# Reading mutations in a minibinder for the toxin RelE

The target is RelE, the toxin of a bacterial toxin–antitoxin pair, or addiction module. The site is a largely helical surface beside a strand, with hydrophobic side chains bordered by charged ones.

Target sequence: MNWRVTFYNEKVEKKTLSFPKGILANFLHIVEMMEEYGPALGMPYTASIRDDLFEIRAKGKEGIGRSLFCTIKGQEIIILHSFVKKSQKTPKKEIDLARKRMKEVKQS

Starting minibinder, 66 residues: NPHAALQRLFIKLGLALMEDEGDKESERQLRAAVAAGDAAEAKRVISAFGRKHSPYLDRYLQYFFQ

Backbone model:
């Protein structure tokens, strides 16, 4: 049974489109695996952040693209926030934005 | 179309890779297909490019453009 990856809104899609090509290629590879095998791929592809929030780690020569995501009923994976950071830890402000969006999508 | 957003990302990746290879004709053809909203032509152009340069593009093409 297949999972489906969607974006929280057009702004998140556009941020993800802005990934450099090496990162974008790995992002699409990871998403194809997530849709086939489910979101719990594990390192180096995905990691748990906290609570029900997870991240895709799309590594490329340009750095690491990070896409924070959650799951909802019906095997849907929602990309809540995308950014590129060199630091090993996801900054609190990025997590806070994704958590706010997660609350909104889980209210339905 | 459950993959519309992901298809847009894949098209952008295709354009970037065509630029890296210097394949101006494929790049021109893909941009024209996107402008015309011609998904079948976009698929054809990316497939032909992938067969020459990246077998992995062909696999992802079949997946995302079903």
């Amino acid at each position: 049974m297949n999972w489906r990856v969607t974006f929280y809104n057009e702004k998140v899609e556009k941020k993800t489109l802005s990934f450099p090509k090496g990162i974008l290629a790995n992002f699409l590879h990871i998403v194809e695996m997530m849709e086939e095998y489910g979101p719990a791929l594990g390192m180096p592809y995905t990691a748990s952040i906290r609570d029900d929030l997870f991240e895709i780690r799309a590594k490329g020569k340009e750095g690491i693209g990070r896409s924070l995501f959650c799951t909802i009923k019906g095997q849907e994976i929602i990309i809540l926030h995308s950014f590129v950071k060199k630091s090993q830890k996801t900054p609190k402000k990025e997590i806070d934005l994704a958590r706010k969006r997660m609350k909104e999508v889980k209210q339905s | 179309n459950p993959h519309a957003a992901l298809q847009r990302l894949f098209i952008k990746l295709g354009l970037a890779l065509m630029e890296d290879e210097g394949d101006k004709e494929s790049e021109r053809q893909l941009r024209a297909a996107v402008a015309a909203g011609d998904a079948a032509e976009a698929k054809r152009v990316i497939s032909a490019f992938g067969r020459k340069h990246s077998p992995y593009l062909d696999r992802y093409l079949q997946y995302f453009f079903q």

All structures and outcomes here are computed, with effects judged by a predicted interface score and none confirmed by experiment.

The binder meets RelE mainly through helices 1 and 4. Each round mutates the running best, initially the starting design, and only mutations that improve on it are carried forward. Mutated residues always belong to the binder.

## Round 1: Tyr60 to Phe

Tyr60, in helix 4, rests against target His29 and hydrogen-bonds to it. What happens when Phe removes its hydroxyl?

Predicted affinity is essentially unchanged, so Tyr stays. Phe60 touches target Leu28 and His29, suggesting that ring packing can make up for the lost bond.

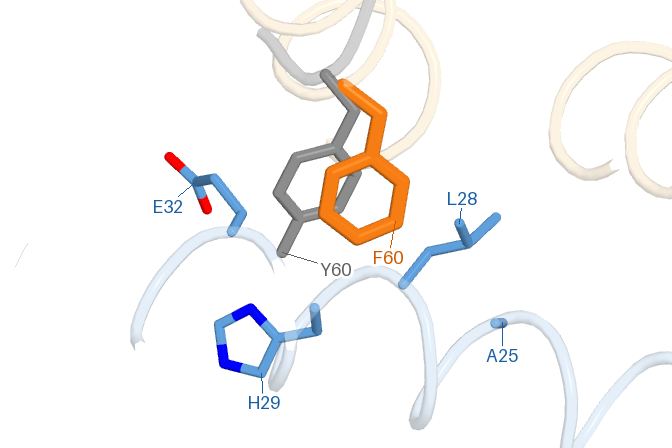
Tyr60 to Phe, with the old side chain gray, the new one orange, and target Ala25, Leu28, His29 and Glu32 blue. Each close-up shows one of several predicted models, with close polar atoms joined by dashes; only those that persist from model to model count as bonds in the text.

## Round 2: Tyr60 to Ser and Phe64 to Leu

In helix 4, Tyr60 meets target His29 and Phe64 meets target Leu28. How do smaller side chains fare in place of both rings?

The pair is expected to reduce affinity. The model cannot place this binder reliably. Lost aromatic surface is a plausible cause, though the round does not separate the mutations.

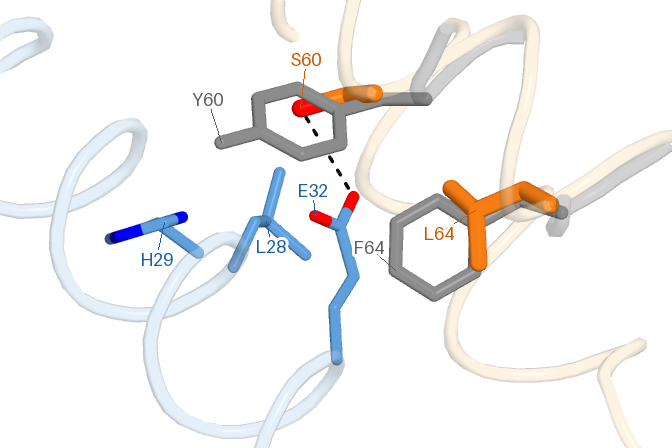
Tyr60 to Ser and Phe64 to Leu, beside target Leu28, His29 and Glu32.

## Round 3: Asp20 to Gln

Asp20, in helix 1, lies against target Lys21 and forms a salt bridge with it. What does neutral Gln do here?

By the score, the variant is far inferior, and its position on RelE is uncertain. Gln can hydrogen-bond but offers lysine no opposite charge, so the salt bridge probably matters.

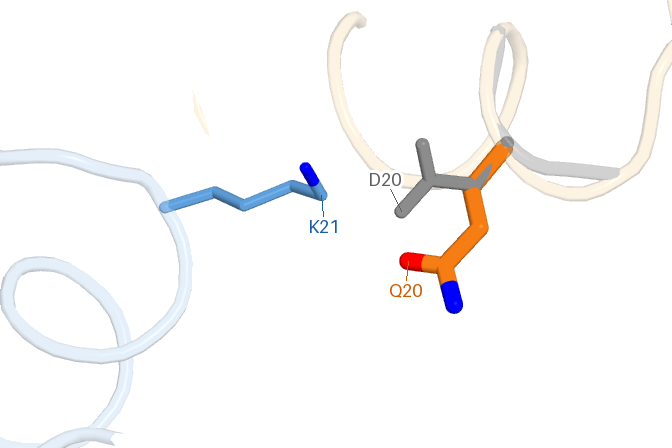
Asp20 to Gln near target Lys21, overlaid on the earlier design's pose.

## Round 4: Gly14 to Phe

Gly14, in helix 1, has no consistent contact with the target. What follows from adding a large ring?

Affinity is expected to fall, and no dependable binding arrangement emerges. Target contacts do not explain this; the ring may crowd the binder's own fold.

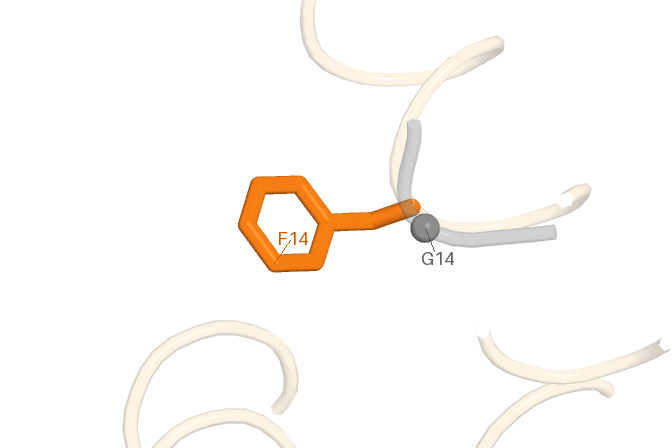
Gly14 to Phe, with no target residue near enough to draw.

## Round 5: Pro2 to Tyr

Pro2, in the binder's opening loop, touches target Arg4. How does Tyr compare?

It is far inferior by the score, with the complex too uncertain to assign contacts. Proline restricts the backbone, and that stiffness may help hold the loop beside the target's strand.

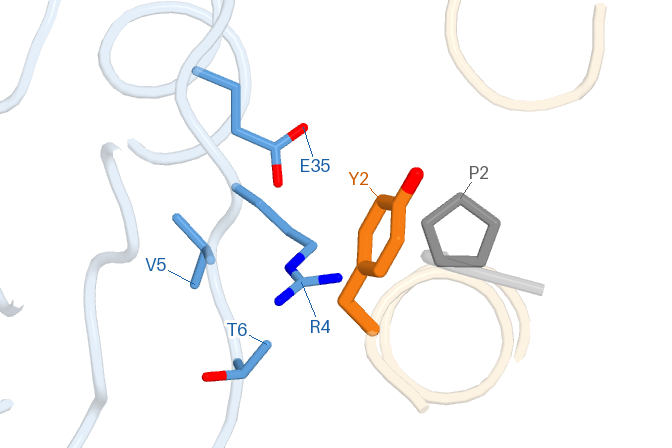
Pro2 to Tyr, overlaid on the earlier pose, with target Arg4, Val5, Thr6 and Glu35.

## Round 6: Leu9 to Ala

From helix 1, Leu9 reaches among target Phe7, Thr16, Leu17, Leu24, Phe27 and Leu28. What is the effect of trimming it to Ala?

The mutation is expected to reduce affinity. The binder has no clear placement, but a methyl group would probably leave this hydrophobic pocket underfilled.

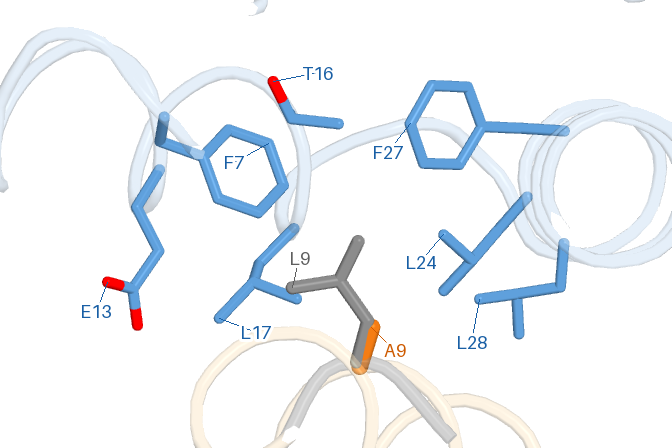
Leu9 to Ala amid target Phe7, Leu17, Leu24, Phe27 and Leu28.

## Round 7: Tyr63 to Lys

Tyr63, in helix 4, lies along target Glu32 and hydrogen-bonds to target Glu35. How does a positive charge fare beside these acids?

A large loss of affinity is predicted, and the binding geometry is unresolved. Opposite charge alone seems a poor substitute for a rigid ring that supplies both packing and a positioned hydroxyl.

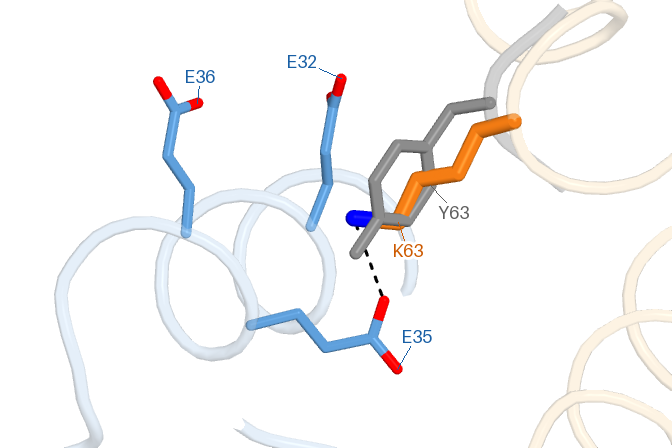
Tyr63 to Lys beside target Glu32, Glu35 and Glu36.

## Round 8: Leu13 to Pro

Leu13, within helix 1, contacts target Lys21, Leu24 and Ala25. What does Pro do in its place?

The score marks it as far inferior, and the model settles on no trustworthy complex. Proline lacks the backbone NH used in helical hydrogen bonds, so it probably distorts the helix besides removing leucine's fit.

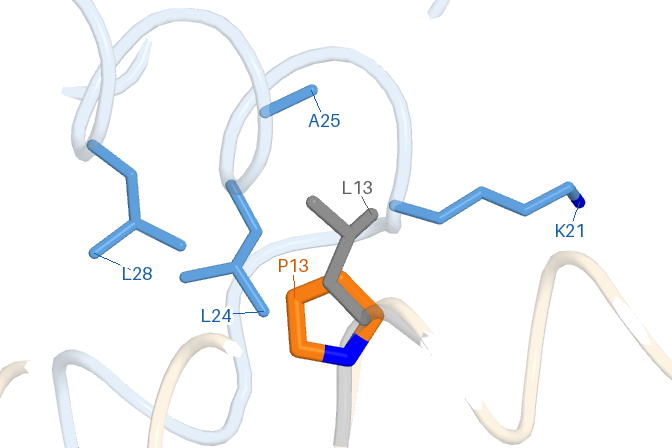
Leu13 to Pro, overlaid on the earlier pose, with target Lys21, Leu24, Ala25 and Leu28.

## Round 9: His3 to Lys and Lys12 to Phe

His3, in the loop, hydrogen-bonds to target Glu35. Lys12, in helix 1, touches target Leu17 and Leu24 and hydrogen-bonds to the former's backbone. What comes of changing both?

Together they are expected to reduce affinity. Lys3 forms a salt bridge with target Glu35, while Phe12 touches only target Leu17, without the backbone bond. Binder Leu9 gains contact with target Glu13, and binder Leu13 loses target Leu24. The losses may outweigh the new bridge, but neither mutation is tested alone.

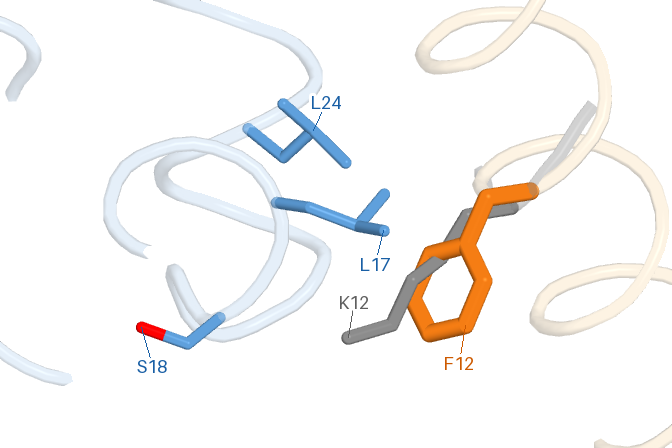
Lys12 to Phe beside target Leu17, Ser18 and Leu24.

## Round 10: Arg8 to His

Arg8, in helix 1, forms a salt bridge with target Glu13. Can His serve in that position?

This variant is far inferior by the score and cannot be positioned with confidence. Shorter and mostly uncharged at neutral pH, His is unlikely to maintain the bridge.

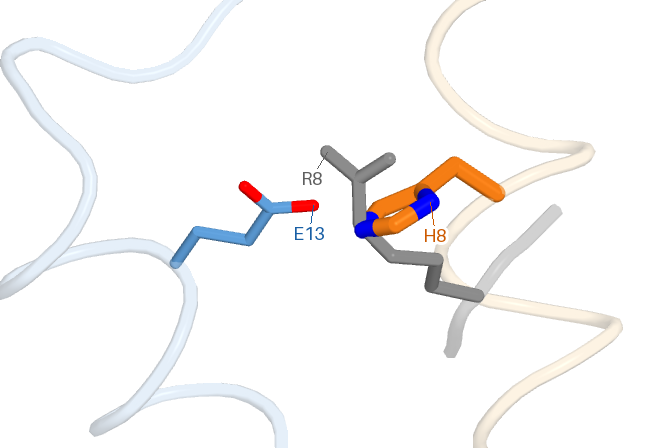
Arg8 to His near target Glu13.

## Round 11: Leu9 to Ser and Ala16 to Trp

In helix 1, Leu9 occupies the target's hydrophobic pocket and Ala16 touches target Lys21. What if the first becomes small and polar, and the second bulky?

Predicted affinity drops sharply, leaving no reliable contacts to inspect. Ser probably suits the pocket poorly, and Trp may crowd target Lys21; either or both could be responsible.

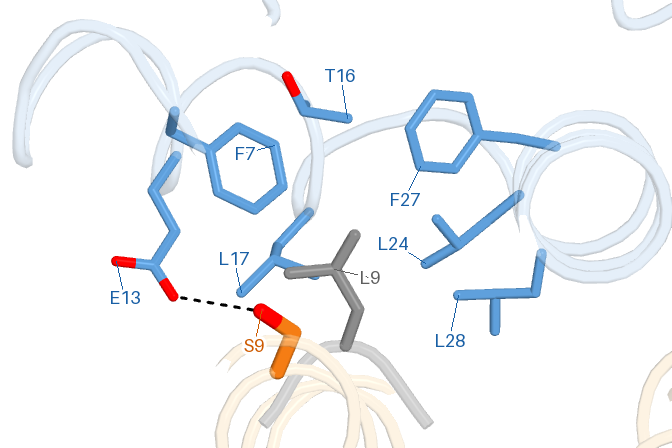
Leu9 to Ser amid target Phe7, Leu17, Leu24, Phe27 and Leu28.

## Round 12: Leu6 to Met and Tyr56 to Glu

Leu6, in helix 1, touches target Phe7 and Val31, whereas Tyr56, in helix 4, has no persistent target partner. How do Met and Glu compare?

They are expected to enhance affinity greatly, and both enter the running best. Met6 keeps the old contacts and adds target Val5 and Phe27, while binder Phe64 gains target Val31 and Glu32. Methionine's longer, flexible chain may fill the hydrophobic surface better. Glu56 also lacks a regular target contact, but an indirect contribution cannot be excluded.

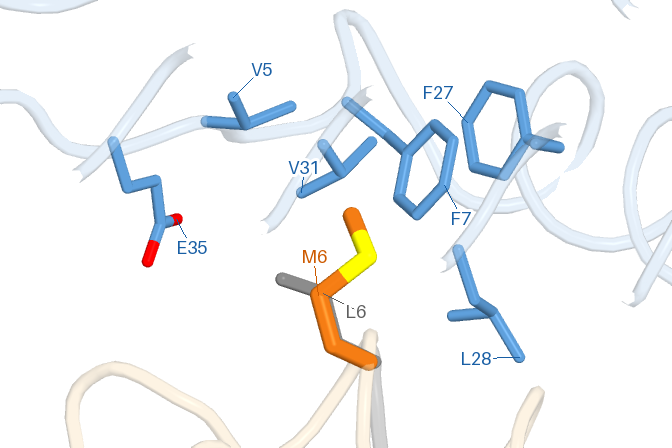
Leu6 to Met among target Val5, Phe7, Phe27 and Val31.

## Round 13: Leu13 to Met

Leu13 sits against target Lys21, Leu24 and Ala25. What does the same exchange for Met do here?

The result is far inferior to the running best by the score, and its placement is doubtful. Hydrophobicity alone appears insufficient; this spot may need leucine's branched shape.

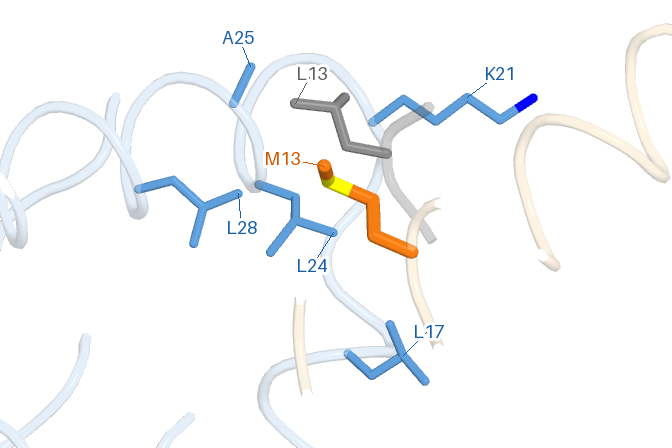
Leu13 to Met near target Leu17, Lys21, Leu24, Ala25 and Leu28.

## Round 14: Leu13 to Gly

What if Gly removes the Leu13 side chain that meets target Lys21, Leu24 and Ala25?

A steep reduction in affinity is expected, again without a credible bound arrangement. Gly may loosen the helix, and like Pro and Met it gives up leucine's shape, the likely common cause.

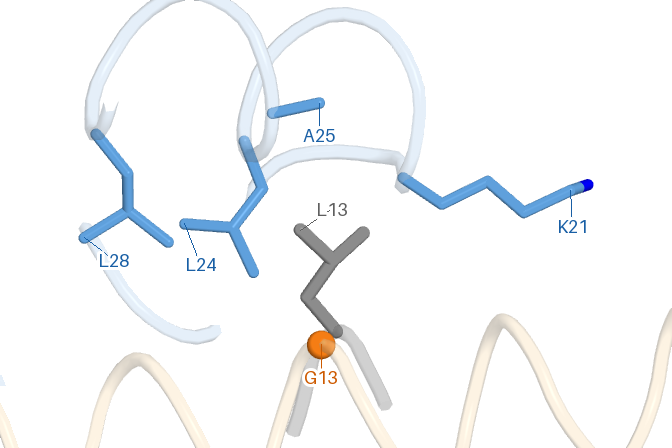
Leu13 to Gly, overlaid on the earlier pose, with target Lys21, Leu24, Ala25 and Leu28.

## Round 15: Phe10 to Val

Phe10, in helix 1, leans on target Leu28. How does the smaller Val fare?

It is far superior by the score and joins the running best. Val10 still touches target Leu28. Binder Tyr60 now contacts target Ala25 and Leu28 and hydrogen-bonds to the Ala25 backbone, while binder Leu9 loses target Thr16 and binder Leu13 loses target Leu24. Removing bulk may let helix 4 settle closer to RelE.

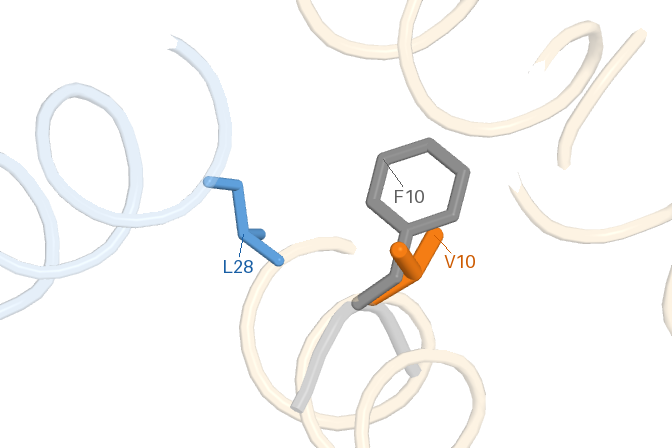
Phe10 to Val beside target Leu28.

## Round 16: Leu9 to Tyr

Leu9 now contacts target Phe7, Leu17, Leu24, Phe27 and Leu28. What happens with Tyr in this pocket?

The mutation is expected to reduce affinity, so Leu stays. Tyr9 keeps those partners, adds target Thr16 and hydrogen-bonds to the backbone of target Glu13. Binder Ala5 and Met6 gain target Glu13 and Leu28 respectively, and binder Tyr63 loses target Glu36. These contacts, mostly gains, do not explain the decline; perhaps the ring strains the fit or its hydroxyl is costly to bury.

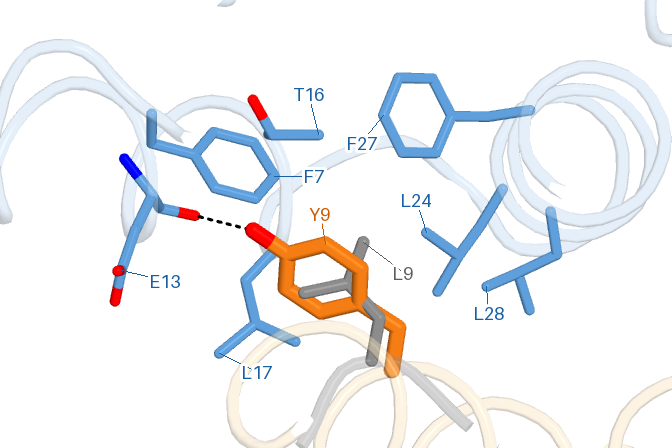
Leu9 to Tyr amid target Phe7, Glu13, Thr16, Leu17, Leu24, Phe27 and Leu28.

## Round 17: Tyr60 to Phe

Tyr60 now lies against target Ala25, Leu28 and His29, with a hydrogen bond to the Ala25 backbone. What does removing its hydroxyl do in this setting?

Here it is expected to enhance affinity, and Phe60 is carried forward. The ring keeps its packing partners without the bond. In the seemingly snugger fit, that bond may not repay the cost of stripping water from the hydroxyl, which could explain why the same mutation is neutral in round 1.

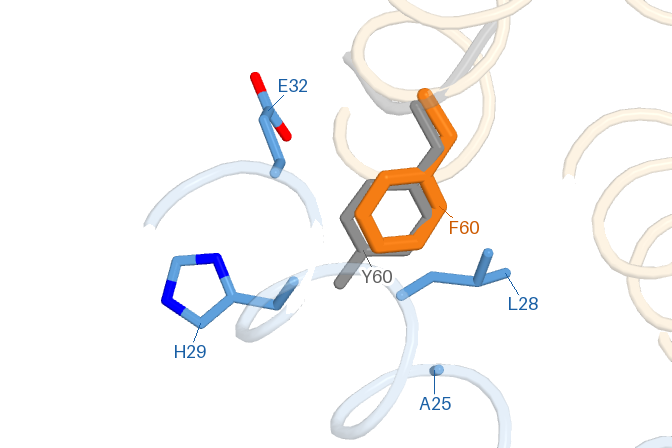
Tyr60 to Phe beside target Ala25, Leu28, His29 and Glu32.

## Round 18: Phe64 to Leu

Phe64 spans target Leu28, Val31 and Glu32. How does Leu perform as a single mutation?

By the score it is far inferior, and Phe stays. Leu64 makes no lasting target contact, and binder His3 loses its hydrogen bond and packing with target Arg4. Leu probably lacks the ring's reach, which may also contribute to the result in round 2.

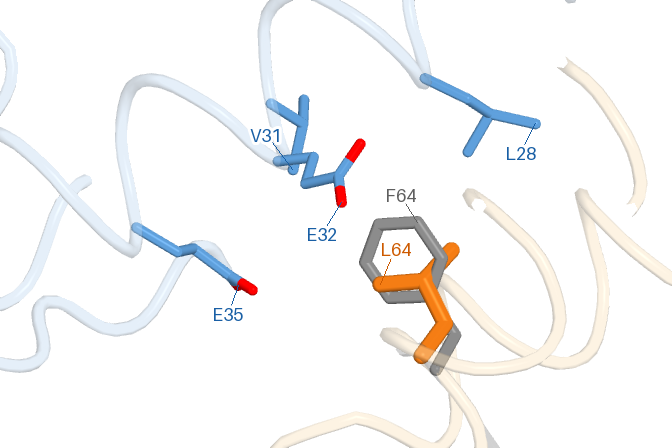
Phe64 to Leu near target Leu28, Val31, Glu32 and Glu35.

## The overall best design

The design from round 17 ranks highest, carrying Leu6 to Met, Phe10 to Val, Tyr56 to Glu and Tyr60 to Phe. It is far superior to the start by the score, and its interface is predicted with confidence.

Final sequence: NPHAAMQRLVIKLGLALMEDEGDKESERQLRAAVAAGDAAEAKRVISAFGRKHSPELDRFLQYFFQ

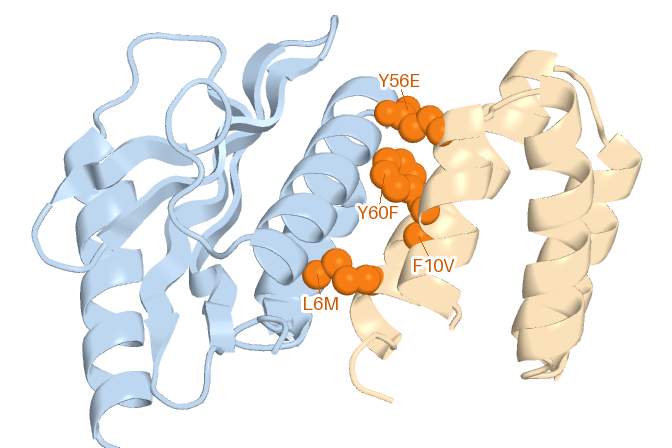
The final complex, with RelE pale blue, the binder pale orange and side chains that differ from the start as orange spheres.

## What RelE wants from a binder

The predictions favor closely fitted hydrophobic side chains on helix 1: Leu9 in the pocket, Leu13 against target Lys21 and Ala25, and a compact Val10 beside target Leu28. Met6 is favored too, though tested only alongside Glu56. On helix 4 they favor aromatic rings at 60, 63 and 64, with Tyr63 bonding to target Glu35 and Phe preferred at 60 once the other retained mutations are present.

Around this core, the predictions favor binder Arg8 opposite target Glu13, binder Asp20 opposite target Lys21, and Pro2 in the binder's loop. Less certainly, they support keeping binder His3 and Lys12. They argue against neutralizing the salt bridges at 8 and 20, shrinking or enlarging Leu9, replacing Leu13, putting a large ring at 14, or giving up the interface rings of helix 4. Shape and context appear to count for more than simply adding contacts.